The target was a HEAT repeat-containing protein from Actinomycetes, or possibly one domain of it: MTGPEFDECDCPENVDASLDRAEPGAGPALLWLVLDESHPAAVVLPRIKRGLRSRDPQTRANALQSLGHFGRLHREIDDESLALLRIALHDRTVLGGYQLRGYADNAAGDIGSFVPRHRLPRWLRRRHAGPWRPRPLRR

The starting design was an 86-residue minibinder: MDPRLKAVMERIQRNVENGFPESVDAIAEAIQDAGLSLDQLDELLAFAREQAKKVPKSNLQGALWVDGIQHRIDLMRLYLEEEEAA

The predicted pose of the binder on its target:
């Protein structure tokens, strides 16, 4: 099952290798890692944090997406990730017509929605003014 | 099974089988319009997780599509949970 698929492998070791070498596939590998629900938070979150520190804007964008997914799937976060997220909310680097702070804003929305509010810092609770609301239902 | 729940399940399944011709937004709108209960959204979430297993590891965009569906279901569940708690 796993032979020629190691380029698409979501195992932590492949993510580490991609991050170590600053490869273009590091971001996609990180996304696969977080989406594979078999990995515990202790395996996933450290690698997301490495991605958030990458010099490659694409890897940082994918790490921000992954952080949002992490908040939704694991319902937890740590202070270091919150500090990195706060920095990213001011990152004006442009990628594919969007600023990285836009990816950070989406991640902040997810974390504000899914992580218990007592675990969130005041700056995030203030930025996340209320619960996500769907569009109004028809009567 | 509620026919509205069945219809959205079948629509998700067809998208996975047919290479995701519809957007996540279109499916999310259909789910919202179905007016599903919390229990039914839980059933739909479990169904979407099973559909995700059918997406090949070579297809990250497909995996993100199904995750996007799950994400929208989770948001709808949070909204209903907060409404019921209020």
């Amino acid at each position: 099952m796993t032979g020629p698929e190691f380029d698409e492998c979501d195992c932590p070791e492949n993510v580490d290798a991609s991050l170590d070498r600053a490869e273009p596939g590091a971001g996609p590998a990180l996304l696969w890692l977080v989406l594979d629900e078999s990995h515990p938070a202790a395996v996933v979150l450290p690698r997301i944090k490495r991605g958030l520190r990458s010099r490659d804007p694409q890897t940082r964008a994918n790490a921000l997406q992954s952080l949002g997914h992490f908040g939704r799937l694991h319902r937890e976060i740590d202070d270091e990730s919150l500090a990195l997220l706060r920095i990213a909310l001011h990152d004006r680097t442009v990628l594919g017509g969007y600023q990285l702070r836009g990816y950070a804003d989406n991640a902040a929305g997810d974390i504000g929605s899914f992580v218990p509010r007592h675990r969130l810092p005041r700056w995030l609770r203030r930025r996340h003014a209320g619960p996500w609301r769907p569009r109004p239902l028809r009567r | 099974m509620d026919p509205r729940l069945k219809a959205v399940m079948e629509r998700i399944q067809r998208n996975v089988e047919n290479g995701f011709p519809e957007s996540v937004d279109a499916i999310a709108e259909a789910i919202q319009d179905a007016g599903l209960s919390l229990d039914q959204l839980d059933e739909l979430l479990a169904f979407a997780r099973e559909q995700a297993k059918k997406v090949p590891k070579s297809n990250l965009q497909g995996a993100l599509w199904v995750d996007g569906i799950q994400h929208r279901i989770d948001l709808m569940r949070l909204y209903l949970e907060e409404e019921e708690a209020a």

The site ran from the target's D10 and a hydrophobic patch of P28, L31, W32 and L35, past H69, R72, D110 and F114, to a loop spanning P131 to R138. The binder laid helix 4 along most of this surface, with helix 2 beside the target's R135. All structures and effects described here were predicted by a model and, though plausible, remain unverified. Each candidate made one replacement in the parent, the best design up to that point.

The first candidate, H to K at position 71 in helix 4, was favored by the calculation. Histidine had rested against the target's R72 and F114 and formed a hydrogen bond with D110. Lysine kept those neighbors and made a salt bridge to D110, and its full positive charge probably suited that carboxylate better. Although the binder's D33 lost its salt bridge to the target's R135, its E29 gained one to R138. This design became the parent.

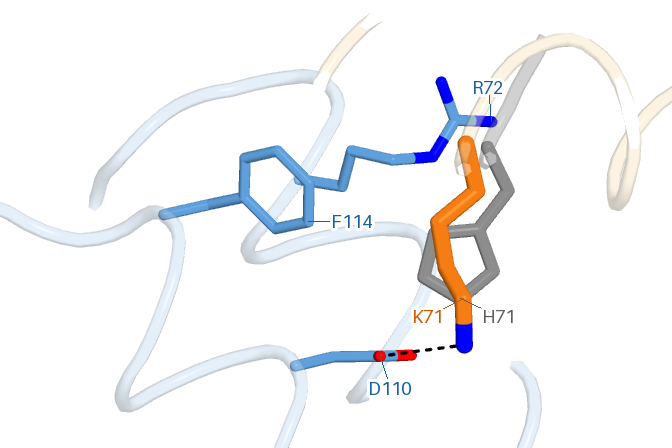
H to K at position 71, with the old side chain in gray, the new one in orange and the target's R72, D110 and F114 in blue. Only one of the repeated predictions is pictured each time, with dashes for its possible hydrogen bonds; the text goes by what most predictions agree on, which may be fewer bonds.

With K to E at position 57, in a binder loop, the design was expected to be a much weaker binder. Lysine had paired with the target's D10 and lain against W32. Glutamate touched P28 and hydrogen-bonded to W32, but the salt bridge was gone, the pose shifted, and the binder's L60 left the target's P28 and L31. Reversing the charge had probably removed an anchor.

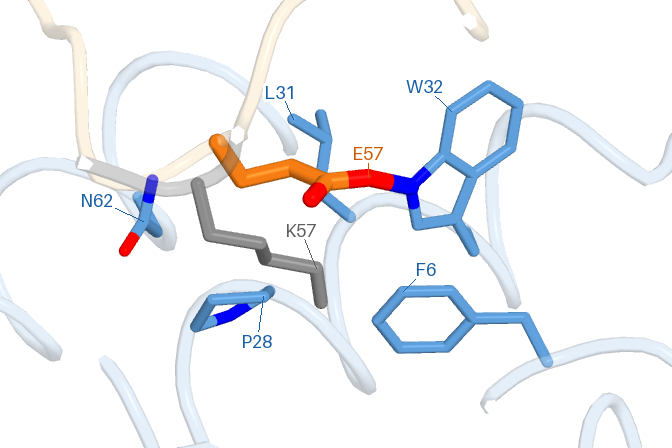
K to E at position 57, with the old binder laid onto the new pose, beside the target's F6, P28, L31, W32 and N62.

The calculation favored E to D at position 29 in helix 2. Glutamate had reached the target's R138. Aspartate, one carbon shorter, instead engaged R135 through a salt bridge and a backbone hydrogen bond, and the binder's D33 recovered its own bridge to that arginine. Gathering both acids around R135 seemed to secure the target loop better. The new parent carried K71 and D29.

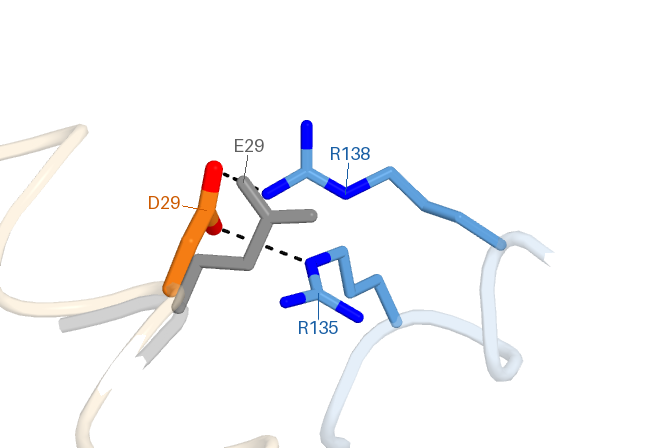
E to D at position 29, with the target's R135 and R138.

Y to F at position 79 in helix 4 left the prediction essentially unchanged. Both rings lay against the target's W132 and P134, suggesting that the tyrosine hydroxyl added little. The parent kept tyrosine.

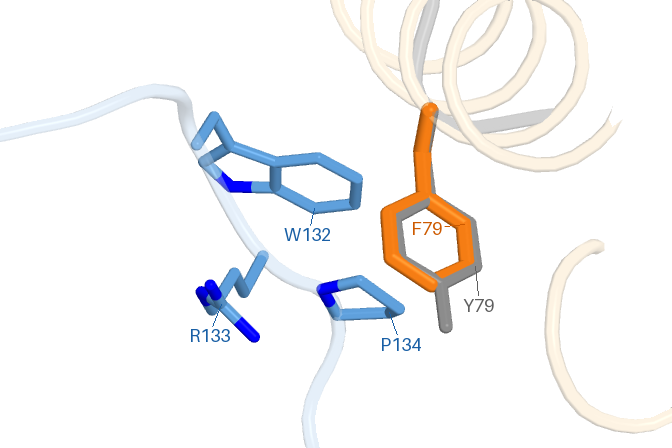
Y to F at position 79, beside the target's W132, R133 and P134.

Q to D at position 32 in helix 2 was disfavored by the calculation. Glutamine had lain along the target's P134 and R135 and hydrogen-bonded to the R135 backbone. Aspartate made no lasting contact, probably because it was too short, and it cannot donate a hydrogen bond as an amide can. The binder's D29 also lost its polar links to R135, and its M76 came away from the target's W132.

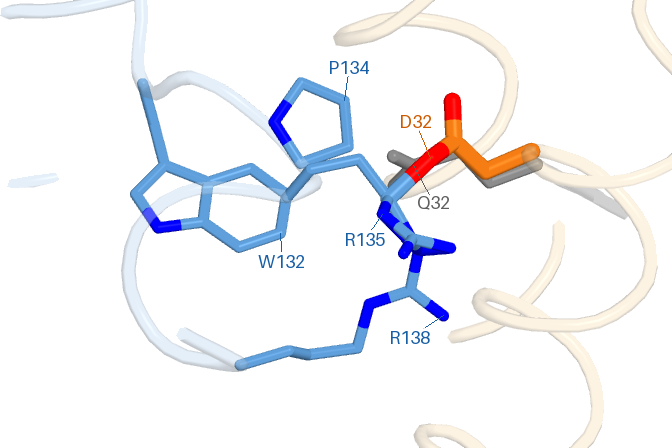
Q to D at position 32, near the target's W132, P134, R135 and R138.

A much weaker binder was expected from L to E at position 75 in helix 4. Leucine had sat against the target's F114 and W132. Glutamate still touched both, but placed a charge against aromatic rings with no salt bridge to offset the likely cost of shedding water. The binder's D29 also lost its backbone hydrogen bond to the target's R135.

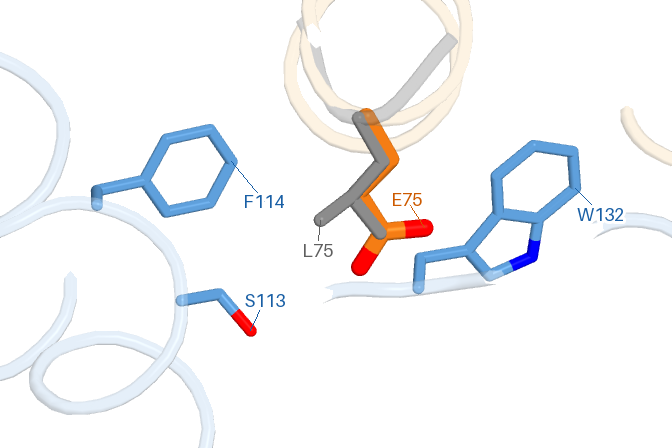
L to E at position 75, with the target's S113, F114 and W132.

The calculation strongly disfavored D to H at position 33 in helix 2. Aspartate's salt bridge to the target's R135 gave way to a contact between histidine and L137. The binder's D29 and Q32 each lost part of their hold on that arginine, and the binder's own R72 now lay close to it. The acid had plausibly helped to balance these positive charges.

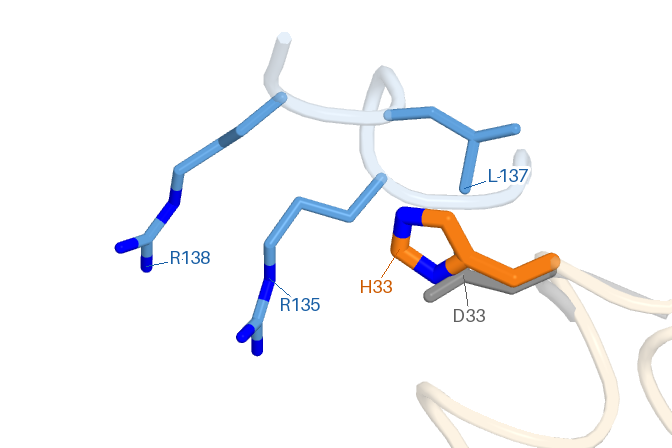
D to H at position 33, beside the target's R135, L137 and R138.

The candidate with Q to F at position 32 was expected to be a weaker binder. Phenylalanine kept glutamine's contact with the target's P134 but lost the one with R135, including the hydrogen bond to its backbone. As with aspartate, the missing amide was a likely cause.

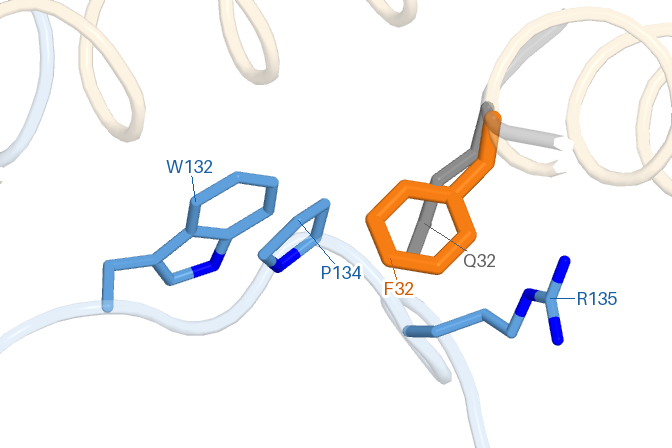
Q to F at position 32, with the target's W132, P134 and R135.

L to A at position 60 in helix 4 was heavily disfavored. Leucine had nestled among the target's P28, L31 and W32, whereas alanine held no consistent contact. A methyl group was probably too small to cover this hydrophobic patch. Farther along the helix, the binder's D67 lost its salt bridge to the target's R72.

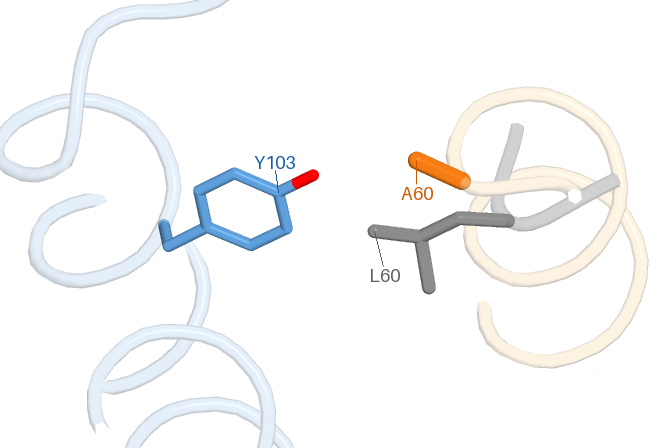
L to A at position 60, with the old binder laid onto the new pose and the target's Y103 drawn.

For L to I at position 75, the model expected a weaker binder. Isoleucine still met the target's F114 and W132, but the binder's M76 and Y79 both lost touch with W132, and its D29 lost the backbone hydrogen bond to R135. Isoleucine branches closer to the backbone than leucine, so shape apparently mattered here as well as hydrophobicity.

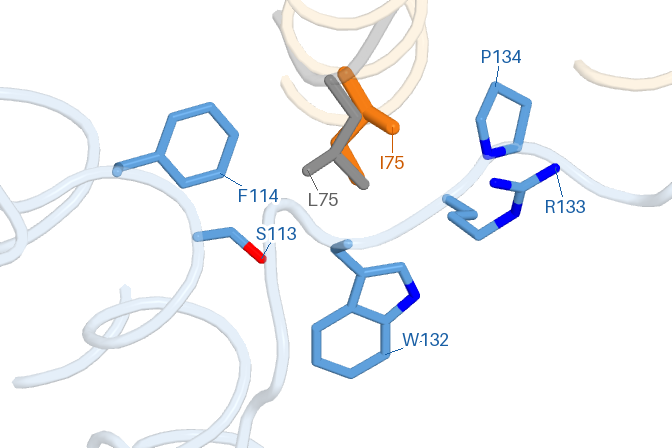
L to I at position 75, among the target's S113, F114, W132, R133 and P134.

D to W at position 33 was disfavored by the calculation. Tryptophan leaned on the target's L137 and R138, but gave up aspartate's salt bridge to R135, and the binder's D29 and Q32 again loosened their hold there. The added surface may have explained why it fared less badly than histidine, though neither ring made up for the acid.

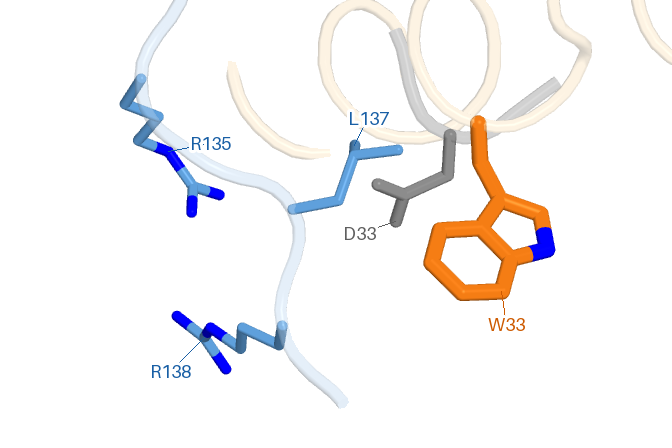
D to W at position 33, with the target's R135, L137 and R138.

K to Y at position 57 was expected to give a far weaker binder. Lysine had touched the target's C9 and W32 and bridged to D10. Tyrosine settled on P28 and L31 in a shifted pose, while the binder's L60 left its patch for the target's L95. Since both an acid and a neutral ring let the pose move, lysine's positive charge probably helped to fix it.

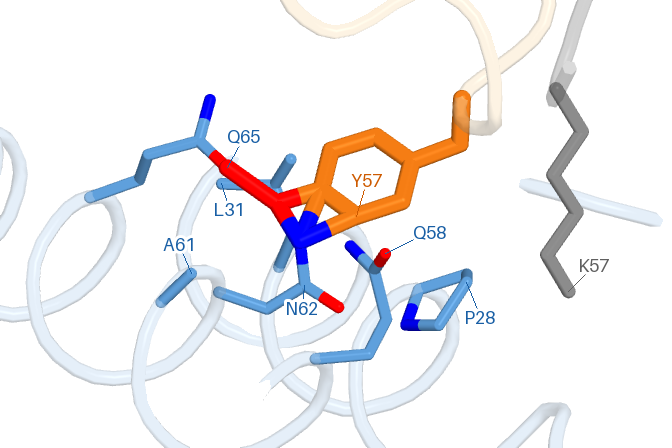
K to Y at position 57, with the old binder laid onto the new pose, near the target's P28, L31, Q58, A61, N62 and Q65.

The calculation weighed heavily against K to Y at position 71. Tyrosine stayed against the target's R72 and F114, but offered D110 a hydrogen bond in place of lysine's salt bridge. This echoed the original histidine and suggested that a neutral donor could not match a charged one.

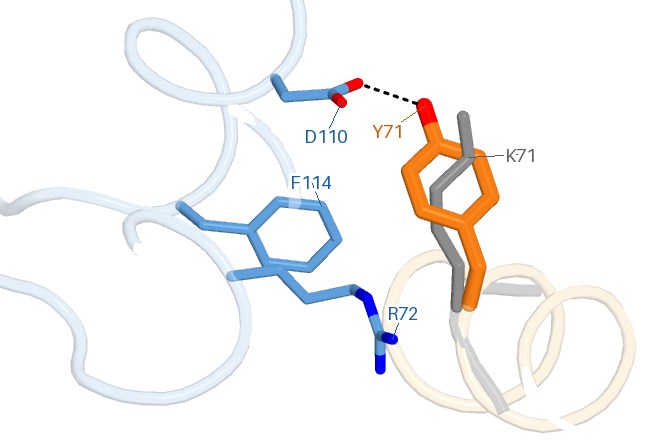
K to Y at position 71, beside the target's R72, D110 and F114.

With L to F at position 60, a much weaker binder was expected. Phenylalanine lost leucine's contacts with the target's P28, L31 and W32 and only grazed N62 and Q65. Taken with the alanine result, this implied that the patch needed a side chain close to leucine in size and shape.

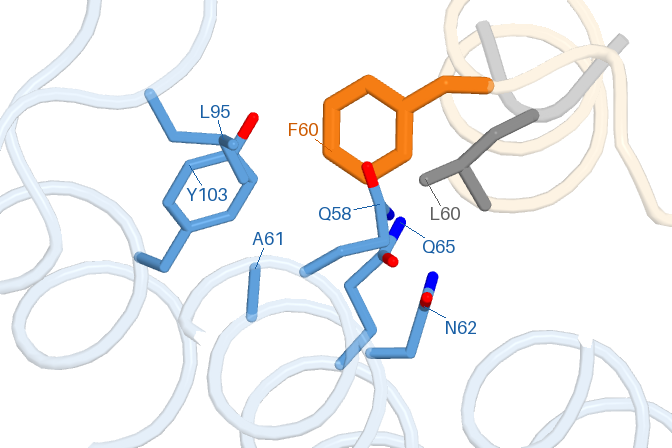
L to F at position 60, with the old binder laid onto the new pose, near the target's Q58, A61, N62, Q65, L95 and Y103.

The calculation was about indifferent to E to D at position 82 in helix 4. Glutamate had only brushed the target's P131, and the shorter aspartate made no regular contact, so there was apparently little to lose. The parent stayed as it was.

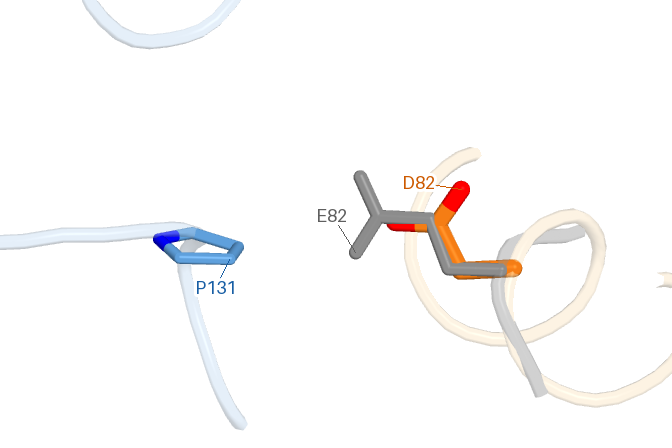
E to D at position 82, with the target's P131.

K to L at position 71 was strongly disfavored. Leucine preserved the contacts with the target's R72 and F114 but could not pair with D110, and the binder's D29 lost its backbone hydrogen bond to R135. Nonpolar contact alone seemed insufficient at this position.

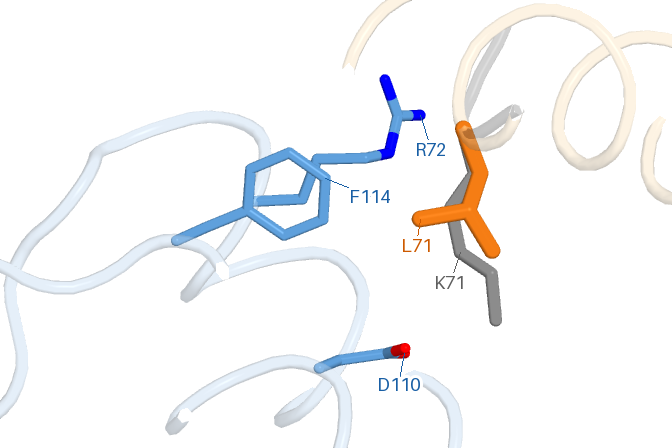
K to L at position 71, with the target's R72, D110 and F114.

The candidate with D to N at position 67 in helix 4 was expected to be a stronger binder. Aspartate had touched the target's L35, hydrogen-bonded to H69 and formed a salt bridge with R72. Asparagine kept L35 and hydrogen-bonded to R72, giving up the bridge and the link to H69. The contacts alone did not explain the gain, though a neutral amide may have been easier to bury beside a leucine. N67 joined K71 and D29 in the parent.

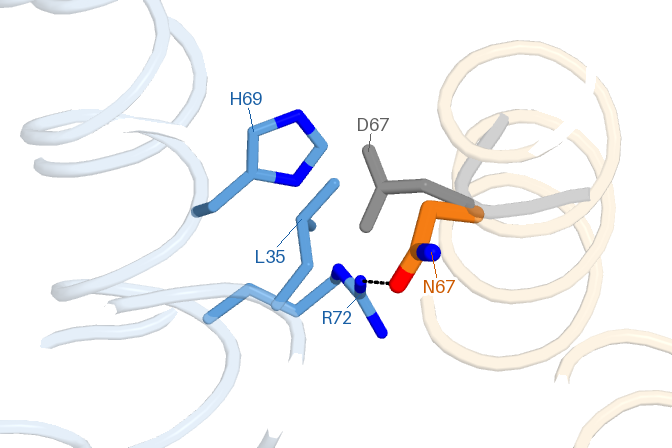
D to N at position 67, beside the target's L35, H69 and R72.

The calculation disfavored L to Q at position 75. Leucine had spanned the target's F114 and W132, whereas glutamine reached only W132. The penalty was milder than for glutamate, consistent with a nonpolar site that tolerated a neutral polar group better than a charge.

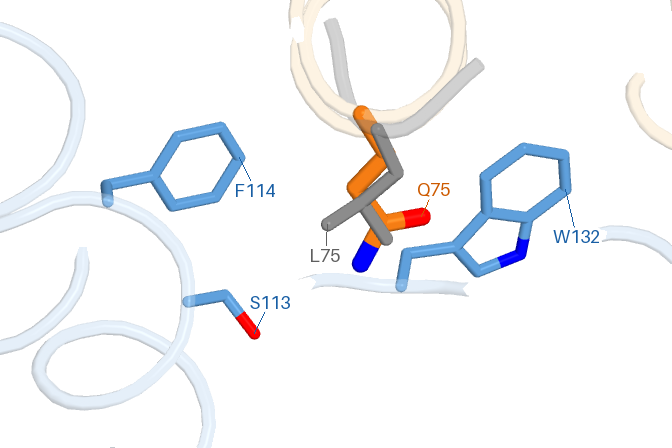
L to Q at position 75, near the target's S113, F114 and W132.

E to M at position 82 was neither favored nor disfavored to any real degree. Methionine made fuller contact with the target's P131 than glutamate had, but this peripheral contact seemed to count for little, and the replacement was not kept.

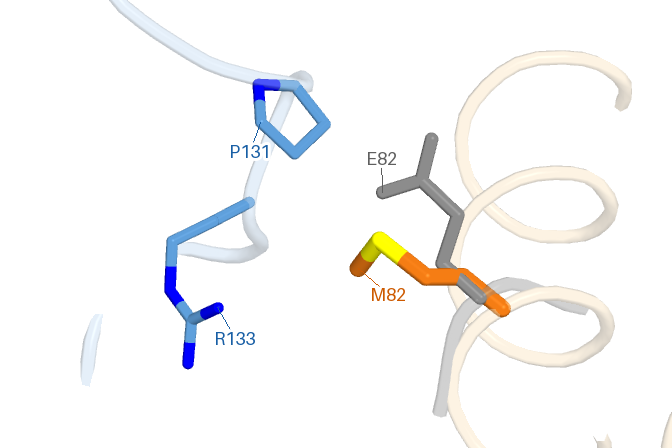
E to M at position 82, with the target's P131 and R133.

The best design overall combined H to K at position 71, E to D at position 29 and D to N at position 67. It was expected to be a much stronger binder than the starting design, and its interface was predicted with confidence.

Its sequence was: MDPRLKAVMERIQRNVENGFPESVDAIADAIQDAGLSLDQLDELLAFAREQAKKVPKSNLQGALWVNGIQKRIDLMRLYLEEEEAA

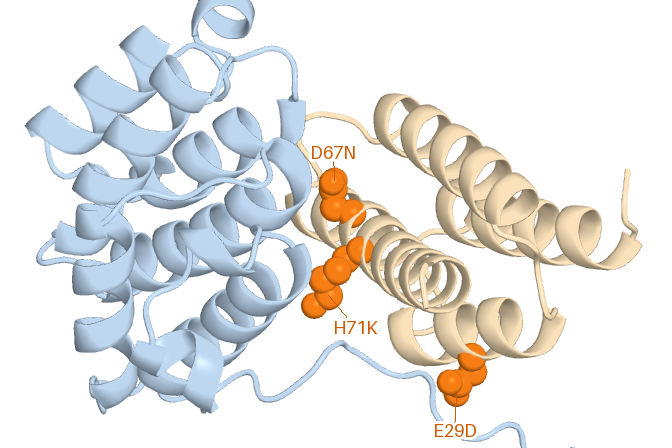
The final complex, with the target in pale blue, the binder in pale orange and the side chains that differ from the start as orange spheres.

Taken together, the predictions favored specific charge pairs around well-fitted hydrophobic contacts. The binder needed lysine at 57 for the target's D10 and at 71 for D110. Facing the target's R135, it did best with aspartates at 29 and 33 and a glutamine at 32 to bond to the backbone. Leucine was preferred at binder position 60, against the target's P28, L31 and W32, and at 75, against F114 and W132. At binder position 67, a neutral amide was favored over an acid, while 79 accepted either tyrosine or phenylalanine and 82 made little difference.

The calculations argued against trading either lysine or D33 for a side chain without its charge, removing the amide at 32, going much smaller or larger at 60, and placing a polar, charged or beta-branched residue at 75.